A tyrosine on a loop, beside a helical surface that carries a phenylalanine and a second tyrosine, is the landmark of this site. It belongs to an N-acetyltransferase domain-containing protein from Enterococcus, and the binder is a 112-residue nanobody. Every structure and binding outcome here is a prediction from modeled complexes, with nothing measured.

The target: MVAIHISTPYSKEFFEAINLRKQLLDRKINYRKERRYVTLVAIHDNTMIGTASIQLFTPSVGRIKEIAVLPEFAEKDVESKLIHFAEKYLTNRSKSKSILFGKKLKNLSNTA

The starting nanobody: EVQLVESGGGLVQAGGSLRLSCVASGIIVEDHALAWYRQPPGNERDWVATIFEDTINYADSVKGRFTVSRDNAKNTLYLQMNSLEPEDTATYYCWDFQNQIWGQGTLVTVSS

Numbering runs sequentially along each chain, with no antibody scheme. The target's loop tyrosine is Y10, and its helices supply K12, F15, E16, N19, Y31, R32 and R35. Each variant is built on the working design, the best so far, and compared with it.

The binder's F97, in CDR3, rests against the target's K12 and F15, and its backbone hydrogen-bonds to N19. Which way does F97->D shift affinity? Downward, the prediction says, and no reliable binding arrangement emerges. A small, charged aspartate probably cannot replace a ring against F15 and the hydrocarbon stem of K12.

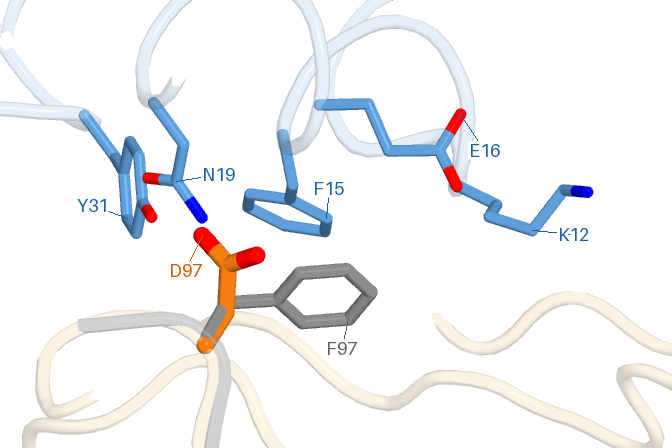
F97->D overlaid on the earlier pose near target K12, F15 and N19, with the old side chain gray, the new one orange and the target blue. These views use one predicted model apiece and draw its polar contacts as dashes; some don't hold up in repeat predictions, and the text doesn't count them.

In the binder's CDR1, I28 has no lasting contact and A33 meets target F15 and Y31, while Q98 in CDR3 lies against that same tyrosine. Will I28->N, A33->P and Q98->K let it engage more strongly? Yes, in the model, and all three enter the working design. The contact partners stay the same, so they don't explain the gain. Proline may stiffen CDR1, but no single change can take the credit.

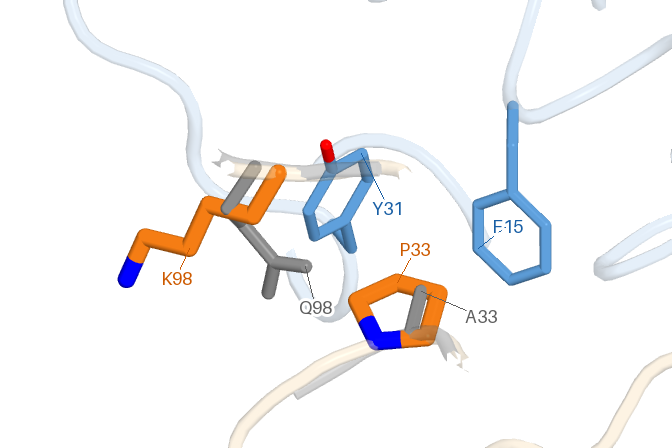
A33->P and Q98->K beside target F15 and Y31.

Binder P33 now sits against target F15 and Y31, T55 in CDR2 against Y10, and F97 against K12 and F15. Is a variant with P33->K, T55->Y and F97->L tighter or looser? Much looser by prediction, with no dependable pose. A long, charged lysine may fit poorly where proline did, and leucine lacks a flat ring, but the effects cannot be separated.

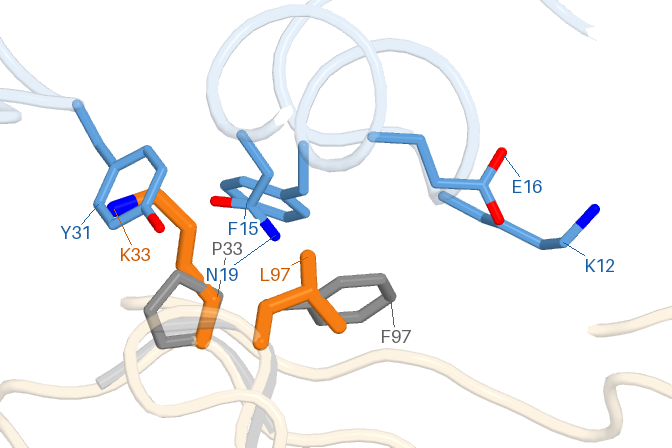
F97->L and P33->K overlaid on the earlier pose near target K12, F15 and Y31.

The binder's E30, in CDR1, only grazes target R32. What would you expect from E30->R? Expect roughly unchanged binding, so the working design stays. The arginine also just brushes R32, probably too peripheral for the charge reversal to matter.

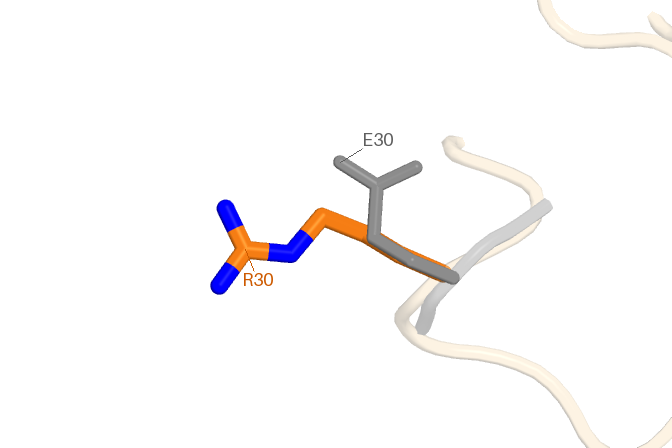
E30->R, with no target residue close enough to draw.

Binder D31 and Q100 lightly touch target R32 and N19 respectively, while P33 meets F15 and Y31. How does a variant with D31->L, P33->I and Q100->R bind? Far more weakly, the model predicts, and it finds no convincing placement. Branched isoleucine may crowd the target's rings, and leucine removes a negative charge near R32, though either is only a suspect.

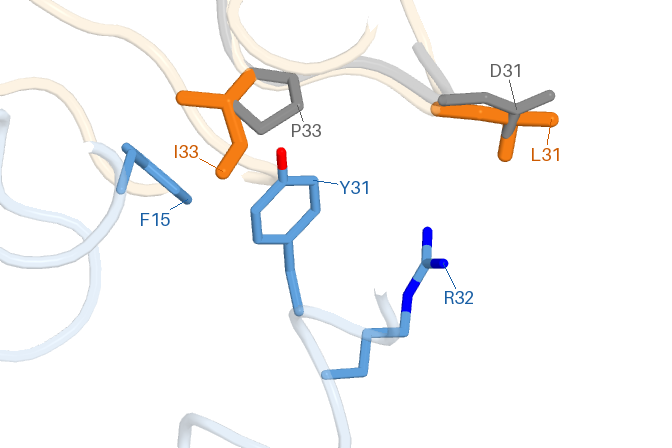
P33->I and D31->L overlaid on the earlier pose near target F15, Y31 and R32.

Binder E30 skims target R32, and I56 in CDR2 has no regular partner. In which direction do E30->R and I56->K together move affinity? Upward in the prediction, and both are kept. Neither new side chain makes a firm contact, but binder D31 gains a salt bridge to R32 while binder E53 loses its hydrogen bond to Y10. Since E30->R alone was neutral, the lysine or the pairing may help indirectly, perhaps by resettling the loops.

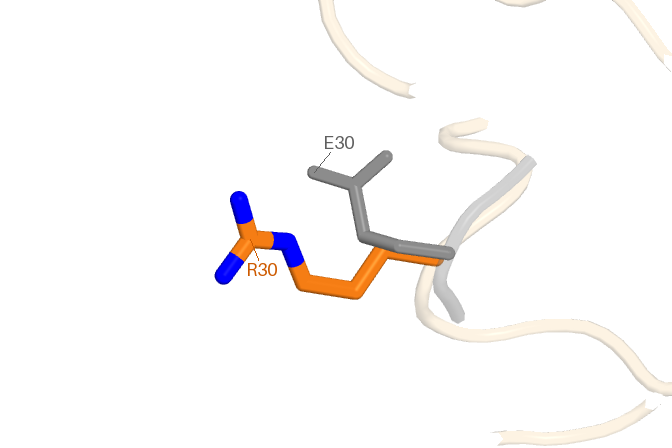
E30->R, again with no target residue near enough to show.

Binder P33 and F97 share target F15, and also reach Y31 and K12 respectively. Will P33->L and F97->L strengthen the hold? No, predicted binding is far weaker, with no trustworthy pose. Both replacements are hydrophobic, which suggests that shape matters here as well as greasiness.

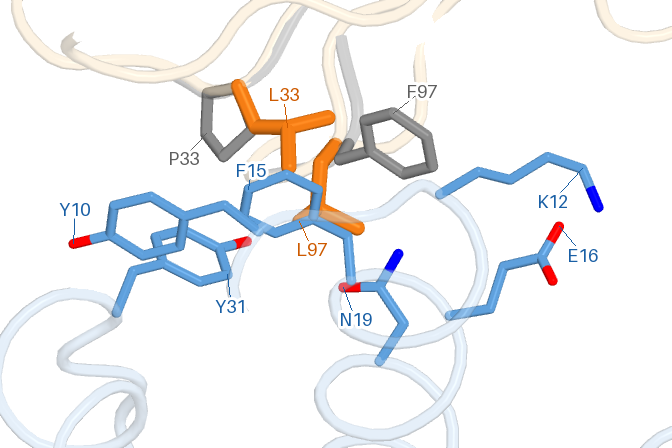
F97->L and P33->L overlaid on the earlier pose near target K12, F15 and Y31.

In the working design, the binder's T50 in CDR2 also touches target F15, as F97 does. Do T50->F and F97->H make a tighter or a looser binder? A much looser one, as computed, and its placement is uncertain. A ring may be too large for threonine's space, and histidine is smaller and more polar than phenylalanine.

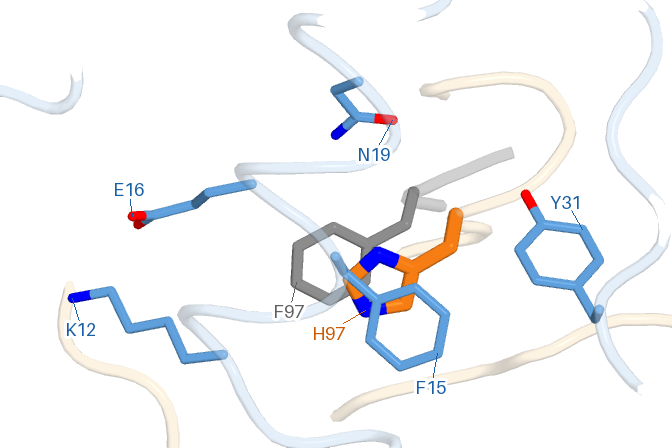
F97->H near target K12, F15 and N19.

Binder E53, in CDR2, salt-bridges to target R32 and joins T55 against Y10, while F97 covers K12 and F15. What should we expect of E53->W, T55->K and F97->V? Expect much weaker binding, with no settled arrangement. Trading an acid for a bulky ring and adding a positive charge near the target's arginines could both hurt, as could shrinking F97.

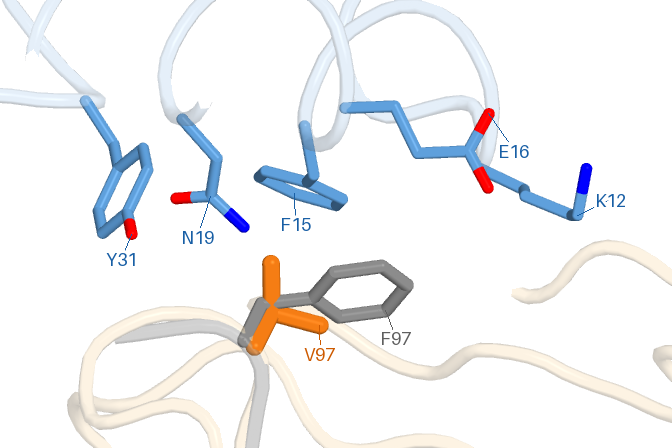
F97->V overlaid on the earlier pose near target K12, F15 and N19.

Binder D31 pairs with target R32, N57 in CDR2 hydrogen-bonds to the backbone of Y10, and F97 lies on K12 and F15. How do D31->Y, N57->Y and F97->Y affect binding? The variant is predicted to bind far more weakly and has no reliable pose. Two short polar side chains give way to large rings, so this says little about tyrosine at 97 by itself.

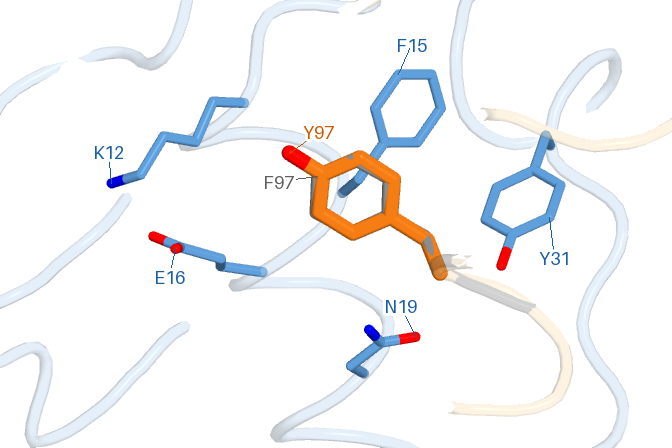
F97->Y overlaid on the earlier pose near target K12, F15 and N19.

The binder's Q100, in CDR3, now rests on target N19, which the backbone of F97 also binds. Where do F97->V and Q100->E send affinity? Sharply down in the model, which cannot place the binder with confidence. Valine probably covers too little of K12 and F15, although the new charge may contribute.

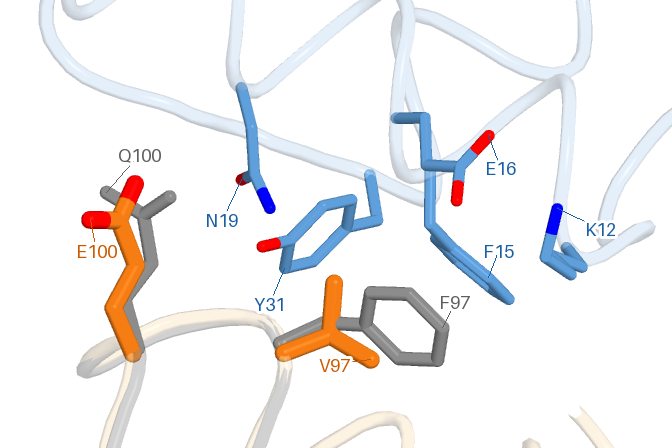
F97->V and Q100->E overlaid on the earlier pose near target K12, F15 and N19.

Binder E53 contacts target Y10 and R32, and F97 contacts K12, F15 and N19. Will E53->Y and F97->P bring stronger engagement? No, the prediction is much weaker, without a credible pose. Tyrosine cannot keep the salt bridge, and proline lacks both an aromatic ring and a backbone NH.

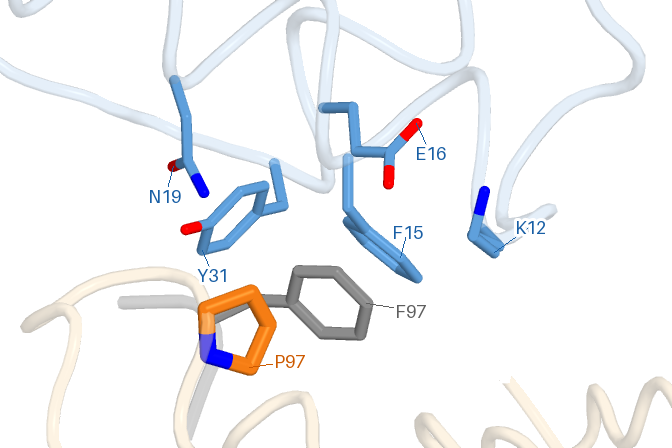
F97->P overlaid on the earlier pose near target K12, F15 and N19.

Binder N57 makes its hydrogen bond to the backbone of target Y10. Is the N57->I variant tighter or looser? Far looser by prediction, with no well-defined complex. Isoleucine is similar in size but its side chain cannot hydrogen-bond, so this lone change suggests that the polar link helps anchor CDR2.

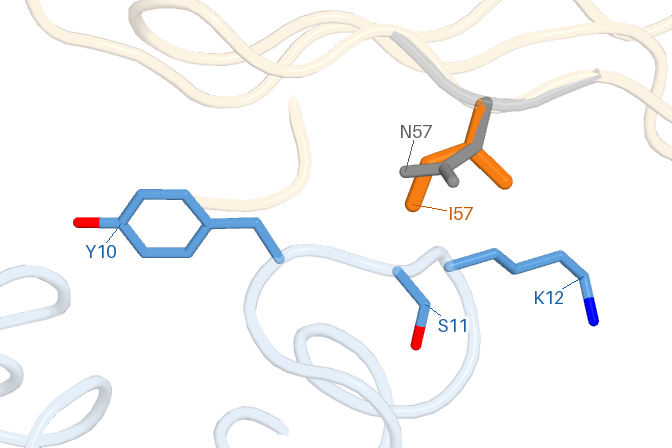
N57->I overlaid on the earlier pose near target Y10, S11 and K12.

The binder's F52, in CDR2, nestles among target Y10, F15, Y31 and R32, while T50 touches F15. What would you expect from T50->H and F52->A? Expect far weaker binding, and no dependable placement. Alanine likely leaves a hollow among the target's rings that a histidine at 50 cannot make up for.

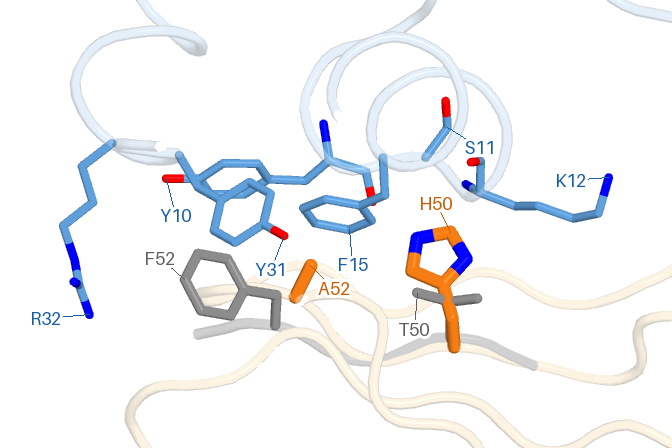
T50->H and F52->A overlaid on the earlier pose near target Y10, F15, Y31 and R32.

Binder E53 lies against target Y10 and R32 and forms a salt bridge with the arginine. How does the E53->D variant bind? More tightly, the model predicts, and it becomes the working design. Aspartate keeps the salt bridge and the Y10 contact, though it no longer presses against R32, and binder Q100 slips off N19. The shorter acid may hold its charge in place with less flexibility to give up.

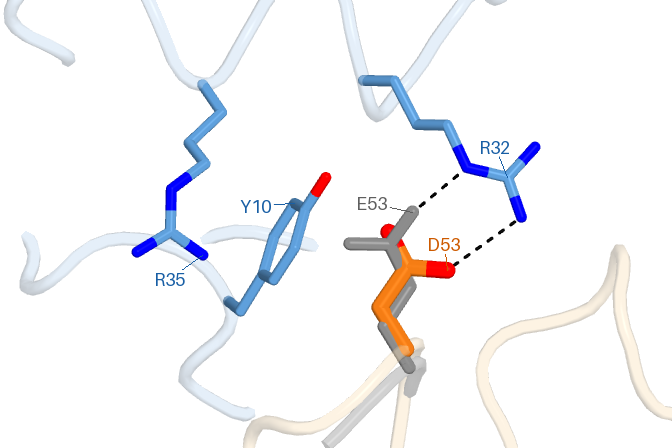
E53->D beside target Y10, R32 and R35.

Binder P33 and F52 both meet target F15 and Y31, with F52 also reaching Y10 and R32. Which way do P33->D and F52->Y move affinity? Steeply downward, as computed, leaving no convincing pose. A charge and a hydroxyl both enter an aromatic patch, where either could be costly to bury.

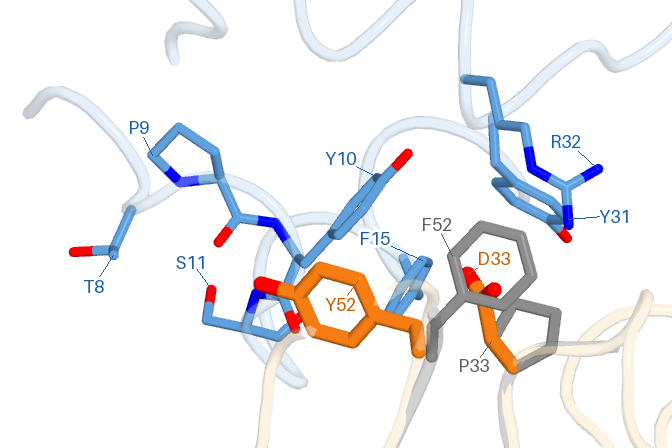
F52->Y and P33->D overlaid on the earlier pose near target Y10, F15, Y31 and R32.

Binder D31 and D53 each salt-bridge to target R32, and D53 also touches Y10. Will D31->G and D53->E make the binder engage more strongly? No, less strongly in the prediction. Glycine has no lasting contact, and glutamate keeps its bridge but leaves Y10. Binder Q100 regains N19, yet R32 loses both its contact with binder F52 and a hydrogen bond from binder R30's backbone. The looser grip on R32 is a plausible cause, though undoing E53->D could account for the drop without any cost from glycine.

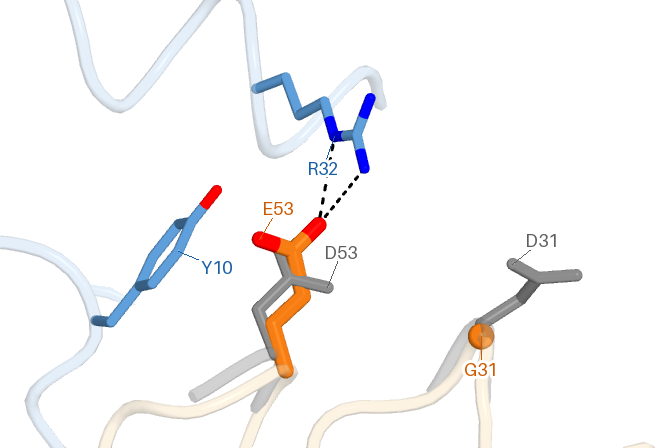
D53->E and D31->G beside target Y10 and R32.

Binder F52 spans target Y10, F15, Y31 and R32. Does F52->V give a tighter or a looser binder? A far looser one, the model says, with no reliable arrangement. Valine is hydrophobic but probably too short to bridge those residues, and here no other change shares the blame.

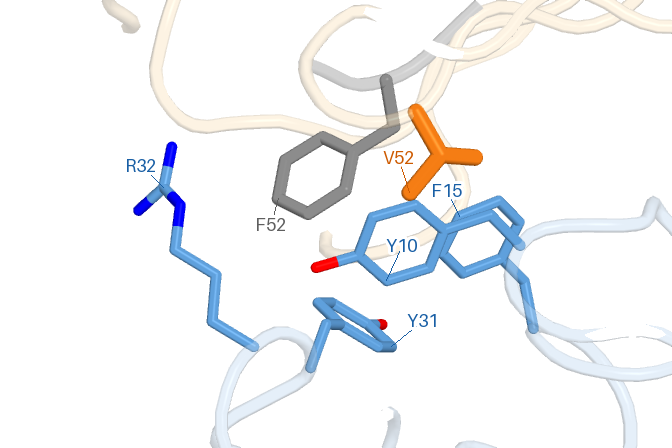
F52->V overlaid on the earlier pose near target Y10, F15, Y31 and R32.

Binder D31 and D53 hold target R32, while F97 lies against K12 and F15. What should we expect from D31->F, D53->E and F97->V? Expect much weaker binding, again without a trustworthy pose. The variant removes one acid, lengthens the other and gives up a ring, so it likely disturbs both sides of the site.

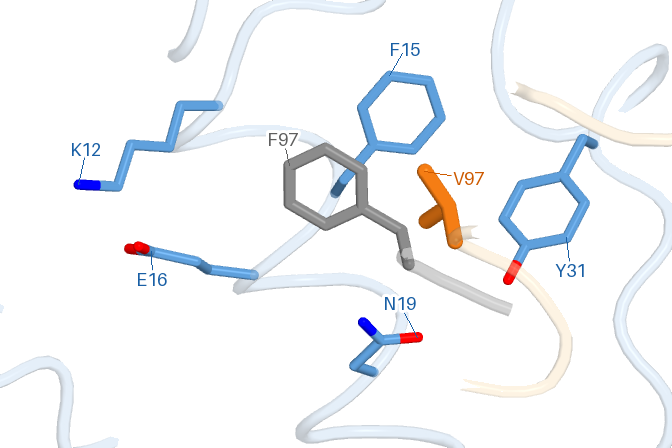
F97->V near target K12, F15 and N19.

The best design overall is the one reached with E53->D, which also carries I28->N, E30->R, A33->P, I56->K and Q98->K. It is predicted to bind far better than the starting nanobody, though its modeled interface is only moderately certain.

Its sequence: EVQLVESGGGLVQAGGSLRLSCVASGINVRDHPLAWYRQPPGNERDWVATIFDDTKNYADSVKGRFTVSRDNAKNTLYLQMNSLEPEDTATYYCWDFKNQIWGQGTLVTVSS

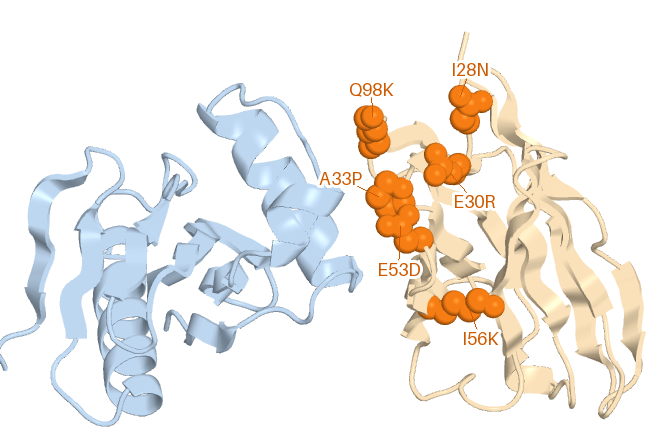
The whole final complex, with the target pale blue, the binder pale orange and the side chains that differ from the start as orange spheres.

For this target, the predictions favor phenylalanine at binder position 52, among the target's Y10, F15, Y31 and R32, and another at 97, against K12 and F15. They favor asparagine at 57 to bond with the backbone of Y10, and aspartate over glutamate at 53 to pair with R32. An acid at binder position 31 adds a second bridge to that arginine.

Around this core, the favored design has compact residues: proline at 33 and threonine at 50 against target F15, and threonine at 55 touching Y10 and hydrogen-bonding to R35. Its framework Y37 and W47 rest on target K12, and its K98 on target Y31. The clearest things to avoid, each tested alone, are valine at 52, aspartate at 97 and isoleucine at 57. Bulky or charged replacements at 33, 50 and 55 also look unfavorable, but they were tried only alongside other changes.